# Fitting a nanobody to a Chitinophagaceae nucleotidyltransferase domain

How can one binder satisfy acidic, basic and hydrophobic patches at once? Covering a charged group strips away water and calls for a polar partner, while nonpolar patches call for a close fit. Our site, on a nucleotidyltransferase domain-containing protein from Chitinophagaceae, poses both problems.

Target: MKDQIHHTIKSMVNSFLPNAQVLLFGSRARGESTIDSDYDLLVITRETYAPRVKMNWESKIRKALVNELNLPFDVIIQSEKEVSQKKNLSGHIVYYAMKEAVEI

Starting nanobody: EVQLVESGGGVVQPGGSLRLSCAASGFTDSASKMYWYRQAAGIERELIASIHYDGTTFYADSVKGRFTISRDNSENTMYLQMNSLRAEDTGLYYCVKKPFLFGFRSPLYGAAHWGQGTLVTVSS

Computed backbone of the complex, before any changes:
């Protein structure tokens, strides 16, 4: 069930990053997905992390989700501050993600 | 100019092996996620494997344990080693590259680049 998948995603992300907001974007958010489409996740944190720290968390979360659900995932971590700064930058993924994202 | 060129398809008997290659050129992002899709006649395209720049792999249940995806980032090339091939594996195999998250500029966010495909035929 899609509700159970979203619940599991939220629960697993929050086990690594408590209180993080999880948004779904991409084809699944647009309703254009197939069963094999990526889950594209924007994880919004209160704290801003250094790029290497974000990459480490993104990799850990992505691997955990793929292992648990056997579905393809992409994970981006951005702080609330970074989202505010980047949502108006048309060359940045946050700009596009925020136009279609749905909270899970 | 963006290009994805697949090679390595051919005719093989059940139980045989093939190795597909995909050479990528013209991309401006430094990291990406790459995919192998296949399409059998009369069936929608199916994601069979993907590989992330950090080495994270995904495999569809139908190929898990038989196929291995890998990439050579220094040569911007992706591979699919296909073992224990079955008649059901027959189809057109596409290399696909999604623009990576940072630096993407297209208003058609999420648009993937597709190769022309390489045909794999598994028959006795």
């Amino acid at each position: 069930m899609k509700d159970q998948i979203h619940h599991t995603i939220k629960s697993m992300v929050n086990s690594f990053l408590p209180n993080a907001q999880v948004l779904l974007f991409g084809s699944r958010a647009r309703g254009e997905s197939t069963i094999d489409s990526d889950y594209d996740l924007l994880v919004i944190t209160r704290e801003t992390y250094a790029p290497r720290v974000k990459m480490n968390w993104e990799s850990k979360i992505r691997k955990a989700l793929v292992n648990e659900l056997n579905l393809p995932f992409d994970v981006i971590i951005q702080s609330e501050k970074e989202v505010s700064q980047k949502k108006n930058l048309s060359g940045h993924i946050v700009y596009y993600a925020m136009k279609e994202a749905v909270e899970i | 100019e963006v290009q994805l060129v697949e090679s390595g398809g051919g005719v093989v008997q059940p139980g045989g092996s093939l190795r597909l290659s995909c050479a990528a050129s013209g991309f401006t992002d430094s990291a990406s996620k790459m995919y192998w899709y296949r399409q059998a006649a009369g069936i929608e395209r199916e994601l069979i494997a993907s590989i992330h720049y950090d080495g994270t792999t995904f495999y569809a249940d139908s190929v898990k344990g038989r196929f291995t995806i890998s990439r050579d980032n220094s040569e911007n090339t992706m591979y699919l080693q296909m073992n224990s091939l079955r008649a059901e594996d027959t189809g057109l195999y596409y290399c696909v590259k999604k623009p990576f998250l940072f630096g993407f500029r297209s208003p058609l966010y999420g648009a993937a680049h597709w190769g022309q495909g390489t045909l794999v035929t598994v028959s006795s």

All structures and outcomes here are computed, and none has been checked by experiment. Numbering runs sequentially along each chain, without an antibody scheme. Each variant is made from and compared with the template, the best design so far, and substitutions are always in the binder.

## H52N/F58Y/F102R

Which should bind more strongly, H52N/F58Y/F102R or the template?

Prediction: Neither; they look equivalent, and the template stays.

In CDR2, N52 still lies against target R62 and hydrogen-bonds to D74, while Y58 covers target N70, L71 and P72 as phenylalanine does. In CDR3, R102 adds a salt bridge to target E58. Why the added contact brings no net gain is unclear.

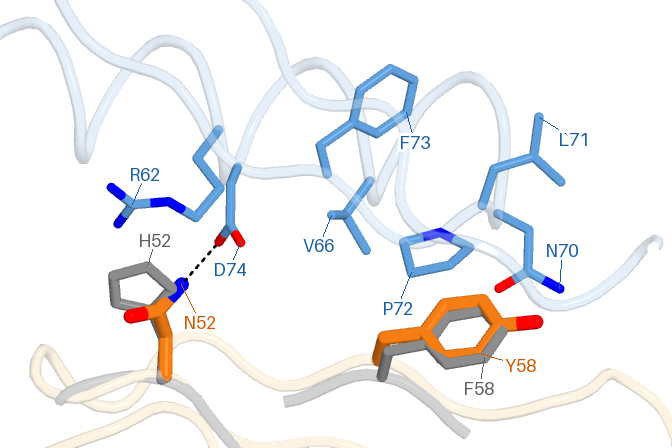
F58Y and H52N (old side chains gray, new orange) near target R62, N70, P72 and D74 (blue). Only one of the repeated predictions is pictured each time, with dashes for its possible hydrogen bonds; the discussion ignores those that don't recur across predictions.

## P107G

Should we consider P107G a downgrade?

Prediction: No, essentially a lateral move, which is not adopted.

This CDR3 proline only grazes target Y96. Glycine makes no lasting contact, and binder Y109 leaves target F25, apparently at little cost.

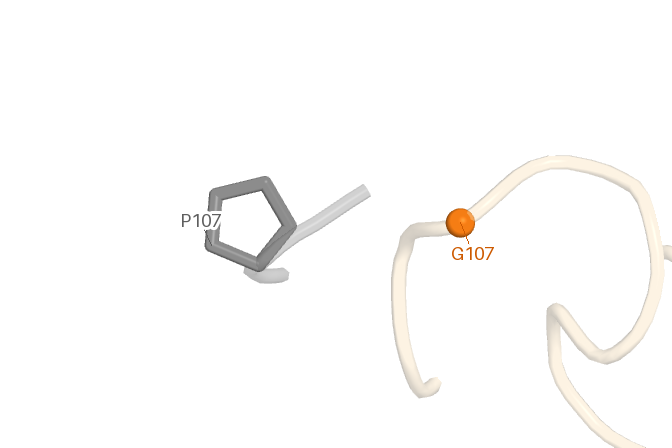
P107G, with the old binder laid onto the new pose and no target residue close enough to draw.

## D54E/G103S/Y109L

Is D54E/G103S/Y109L expected to sacrifice binding strength?

Prediction: Yes, strength is sacrificed.

In the template, D54 of CDR2 bonds to target S59 and R62, Y109 of CDR3 rests on target F25, I93 and Y96, and G103 has no regular partner. The variant cannot be placed reliably, so the longer acid and the missing ring are only suspects.

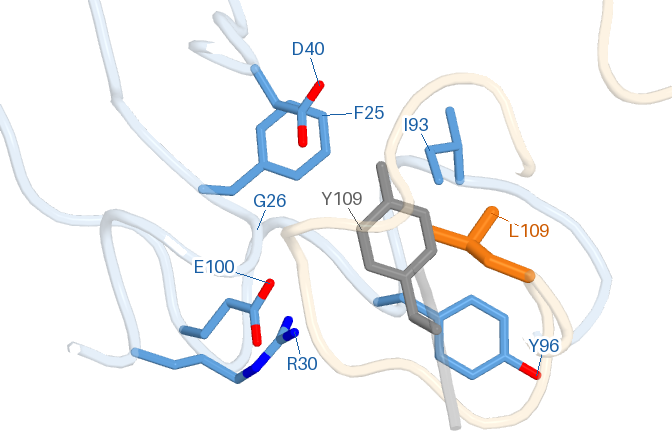
Y109L laid onto the earlier pose, near target F25, I93 and Y96.

## T56D/K98Y

Does T56D/K98Y gain or lose predicted affinity?

Prediction: It loses affinity.

T56 in CDR2 normally leans on target R62 and K63, and K98 in CDR3 pairs with target D38 and D40. No dependable pose emerges. Removing a positive charge from two carboxylates is a plausible cause, though D56 may contribute.

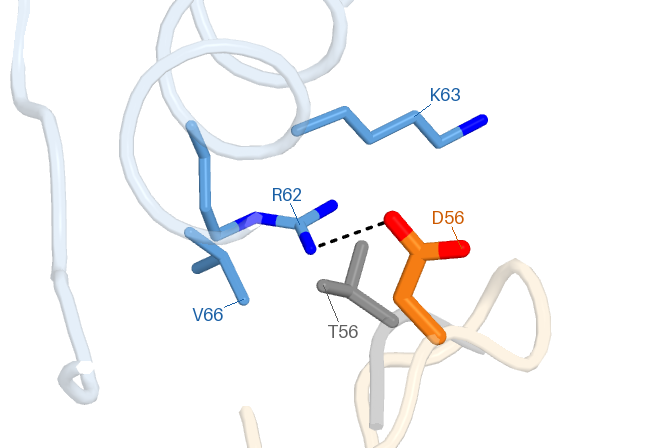
T56D beside target R62, K63 and V66.

## H52I/D54F/R105V

Should H52I/D54F/R105V be expected to bind worse than the template?

Prediction: Yes, worse.

The binder's placement becomes uncertain. Nonpolar side chains cannot reproduce the hydrogen bond from H52 to target D74 or the salt bridge from D54 to target R62, which may explain the loss. R105 in CDR3 has no stable contact to give up.

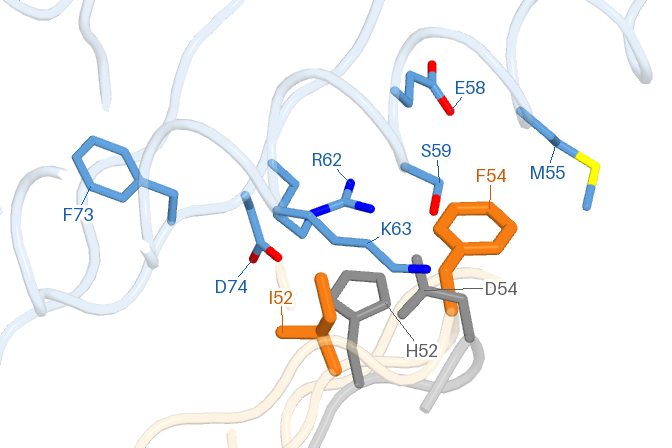
H52I and D54F near target S59, R62 and D74.

## F58Y/Y109W

How does F58Y/Y109W rank against the template in modelled binding?

Prediction: They look equivalent, so the template stays.

Y58 keeps its place on the target's N70–P72 loop. W109 loses the packing on target F25, I93 and Y96, and binder K98 loses its bridge to target D38, while binder T56 reaches target V66. The Y109 contacts seem dispensable in this setting.

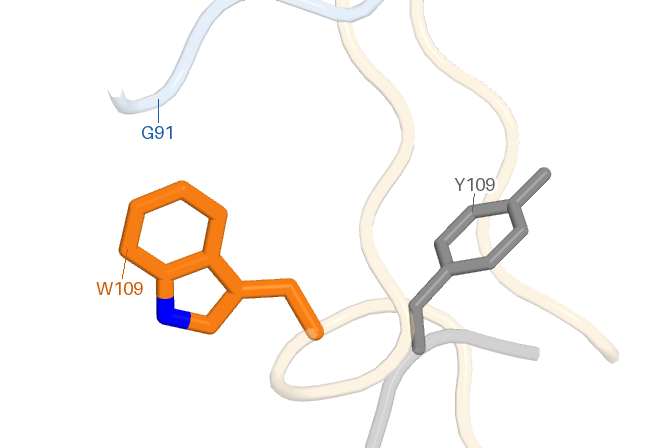
Y109W near target G91, with the old binder laid onto the new pose.

## F58Y/F102R/F104A

Is F58Y/F102R/F104A a downgrade?

Prediction: No, an upgrade, and it becomes the template.

Where F102 has no steady partner, R102 lies along target M55 and forms a salt bridge with E58, despite the target's positive K54 nearby. Also in CDR3, F104 merely brushes target G91, whereas A104 makes a backbone-to-backbone hydrogen bond with target I93. Y58 covers the same loop as before.

F58Y/F102R brought no gain alongside H52N, so perhaps the small alanine lets CDR3 settle closer, but no variant isolates it.

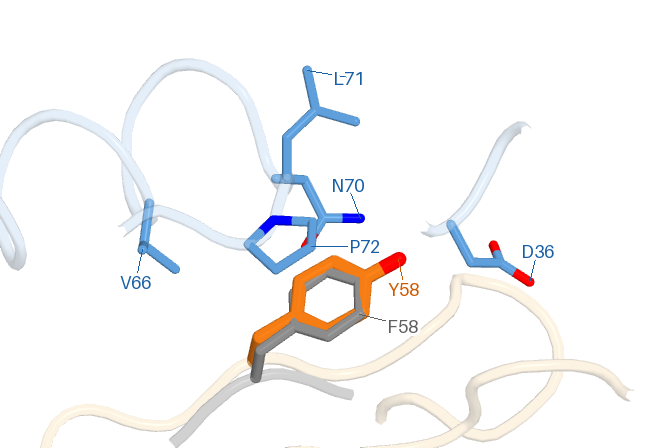
F58Y against target N70, L71 and P72.

## K98R/G103F

Does K98R/G103F sacrifice predicted binding strength?

Prediction: No, strength improves, and both substitutions carry forward.

In the current template, K98 scarcely reaches target D38. R98 bridges both D38 and D40, plausibly because its broad guanidinium group can serve two carboxylates. F103 finds no lasting contact, although it could reshape CDR3. Elsewhere, binder Y109 gains a hydrogen bond to target R30, and binder H52 loses one to target D74.

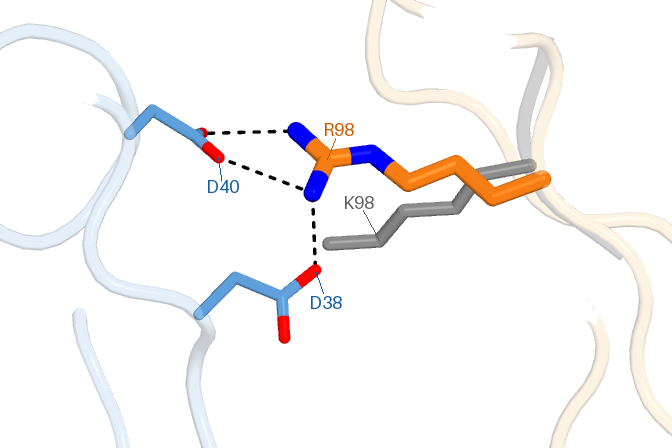
K98R beside target D38 and D40.

## Y35F

Is Y35F expected to gain or lose affinity?

Prediction: It loses affinity.

Y35 in CDR1 hydrogen-bonds to target D38, which phenylalanine only skims. Since the substitution removes just the hydroxyl, that bond is very likely what matters.

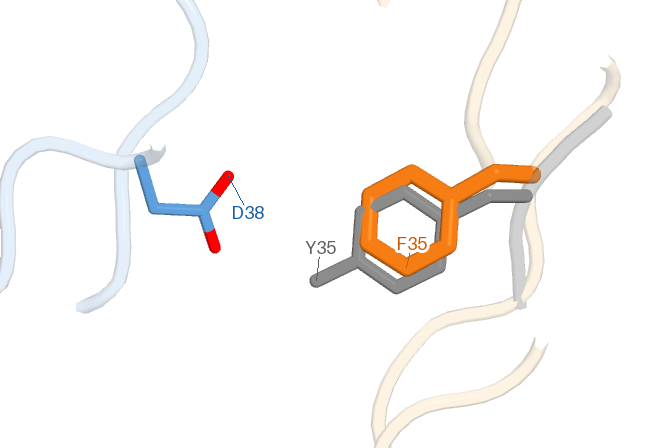
Y35F beside target D38.

## R98N

Should we expect R98N to bind worse than the template?

Prediction: Yes, far worse.

Short, neutral asparagine cannot replace the salt bridges to target D38 and D40, and no convincing pose remains. Together with the lysine and tyrosine variants, this suggests that position 98 needs a long, positive side chain.

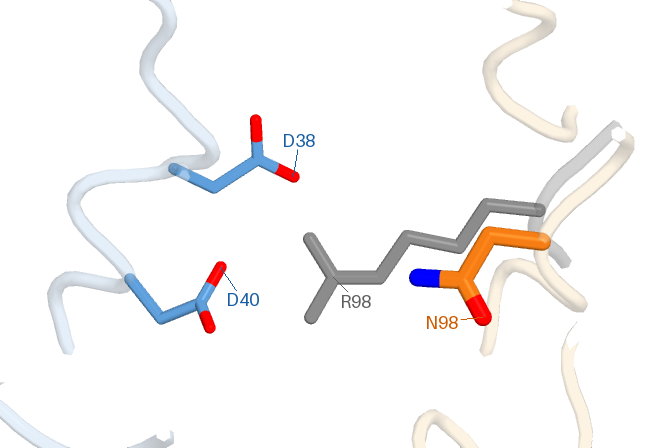
R98N beside target D38 and D40.

## D54S/R105S/S106F

Which is predicted to bind more strongly, D54S/R105S/S106F or the template?

Prediction: The template, by a wide margin.

Serine removes the charge with which D54 holds target R62. In the template's CDR3, R105 rests on target G91 and S106 grazes target Y96. Without a trustworthy pose we cannot divide the blame, though a change at D54 again accompanies a loss.

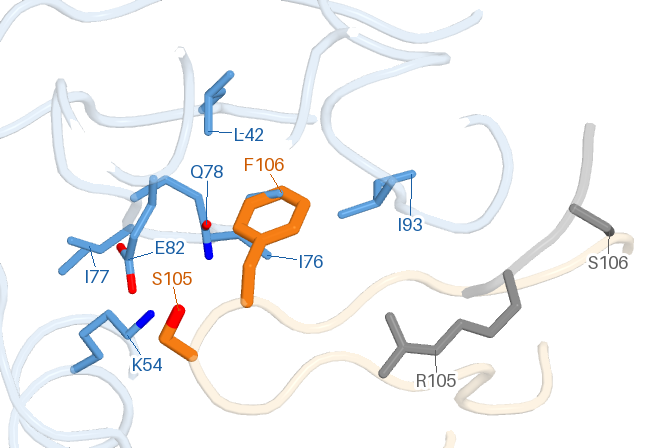
R105S and S106F laid onto the earlier pose, near target I76, Q78 and I93.

## L101H

Does L101H count as a downgrade?

Prediction: Yes, a downgrade.

L101 in CDR3 nestles against target F25, D40 and D74. Histidine manages only a light touch on target I93, and binder Y109 loses its bond to target R30. Despite the nearby acids, this spot seems to suit a branched hydrocarbon better than a polar ring.

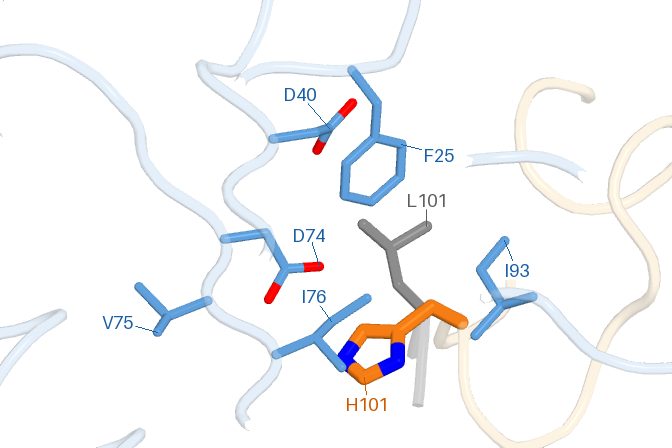
L101H among target F25, D40, D74 and I93.

## H52Y/D54W/Y58I

Does H52Y/D54W/Y58I give up modelled binding strength?

Prediction: Yes, a great deal.

Y52 trades target R62 for V66 and the F73 backbone. W54 lies on target K63 in place of bonding to S59 and R62, while I58 still covers the target's N70–P72 loop. The binder shifts, and its T56 leaves target R62 and K63. The new packing apparently cannot repay the lost network around R62.

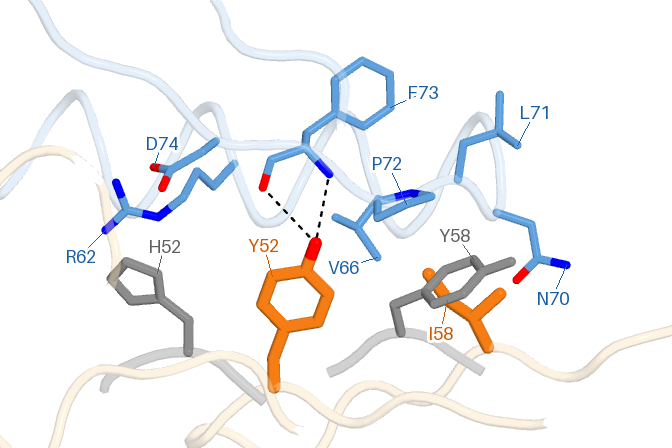
Y58I and H52Y near target R62, V66, P72 and F73.

## F100A

Does predicted affinity rise or fall with F100A?

Prediction: It rises greatly, and this variant becomes the template.

F100 in CDR3 only brushes target R62 and D74, and alanine just grazes D74. The gains appear in CDR2: H52 regains its hydrogen bond to target D74 and packs against it, and Y53 meets target M55. The bulky ring was probably keeping other residues from seating.

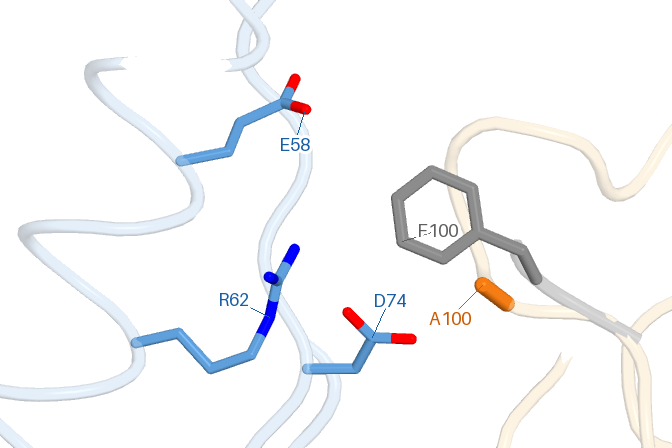
F100A near target E58, R62 and D74.

## Y58P

Is Y58P expected to bind worse than the template?

Prediction: Yes, far worse.

Y58 spreads over target V66, N70, L71 and P72, whereas the proline variant has no reliable placement. Proline removes the aromatic face shared by phenylalanine and tyrosine and may also distort the backbone.

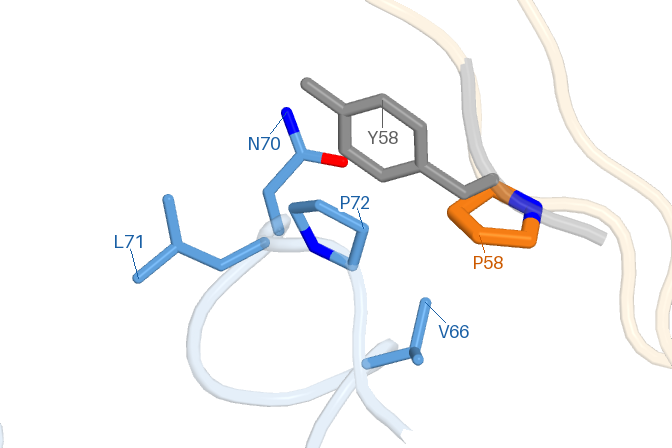
Y58P laid onto the earlier pose, near target V66, N70, L71 and P72.

## T56V

Between T56V and the template, which has the stronger computed binding?

Prediction: Neither, and threonine stays.

Valine keeps the packing on target R62 and K63, though not V66. The two side chains are similar in shape, so the hydroxyl appears to matter little here.

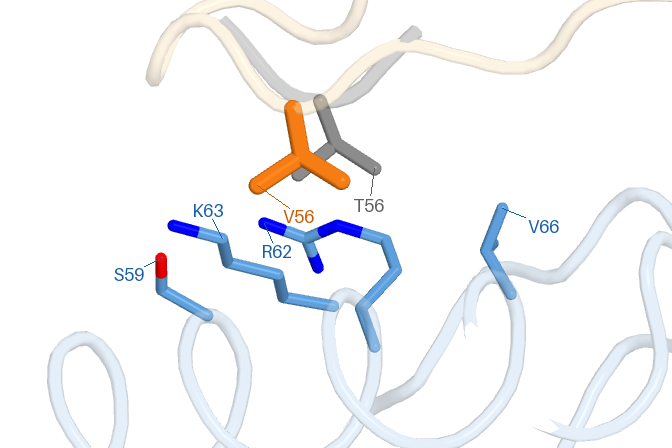
T56V near target R62, K63 and V66.

## P107G on the current template

Is P107G a downgrade in this new setting?

Prediction: No, another lateral move, and proline stays.

Proline now rests on target Y96. Glycine gives that up, and binder Y109 loses a hydrogen bond to target E100. In possible compensation, binder L101 reaches target V75 and I76, and binder S106 forms a backbone hydrogen bond with target G91.

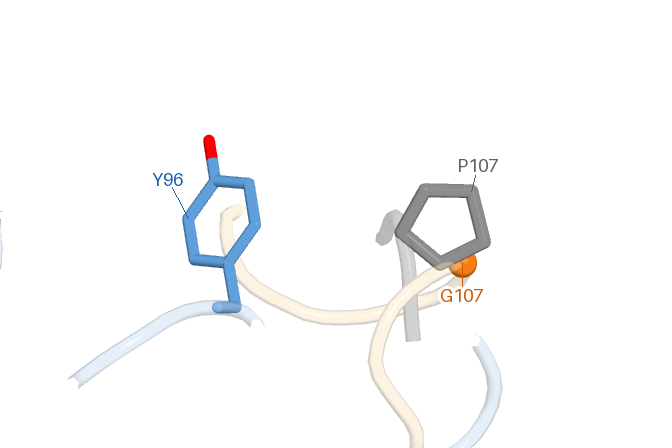
P107G beside target Y96.

## R105I/A111V

Does R105I/A111V cost any predicted binding strength?

Prediction: No, strength is preserved, and the template is unchanged.

R105 only skims target G91, H92, I93 and Y96, and isoleucine skims G91 alone. Position 111, also in CDR3, has no steady contact either way. Both seem peripheral.

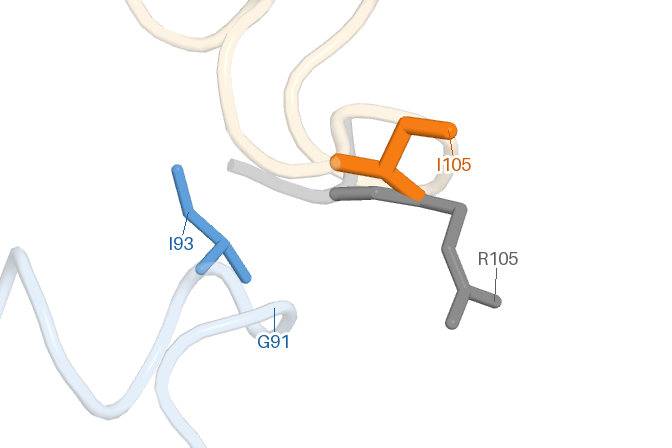
R105I near target G91 and I93.

## What this target asks of a binder

The best design overall carries F58Y/K98R/F100A/F102R/G103F/F104A and is predicted to bind far better than the start.

Final nanobody: EVQLVESGGGVVQPGGSLRLSCAASGFTDSASKMYWYRQAAGIERELIASIHYDGTTYYADSVKGRFTISRDNSENTMYLQMNSLRAEDTGLYYCVKRPALRFARSPLYGAAHWGQGTLVTVSS

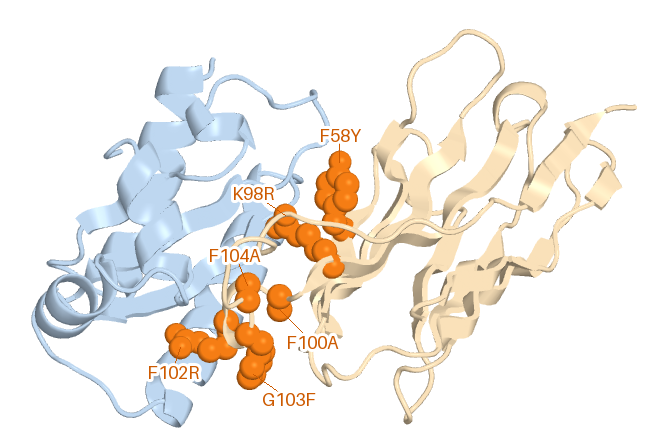
The final complex, with the target pale blue, the binder pale orange and side chains that differ from the start as orange spheres.

At the target's acidic D38 and D40, the predictions favor a long cation at binder position 98, with the Y35 hydroxyl and K33 also engaging D38. Around target R62 they favor compact polar partners, binder H52 and an acidic D54, although neither was changed alone.

For packing, they favor an aromatic ring at 58 over the target's N70–P72 loop, leucine at 101 against target F25, and threonine or valine at 56. In CDR3, a small residue at 100 has direct support, while A104 and the bridge from R102 to target E58 have support only in combination.

The predictions argue against neutralizing 98, removing the hydroxyl at 35, placing proline at 58 or histidine at 101, and filling 52 and 54 with bulky hydrophobic side chains.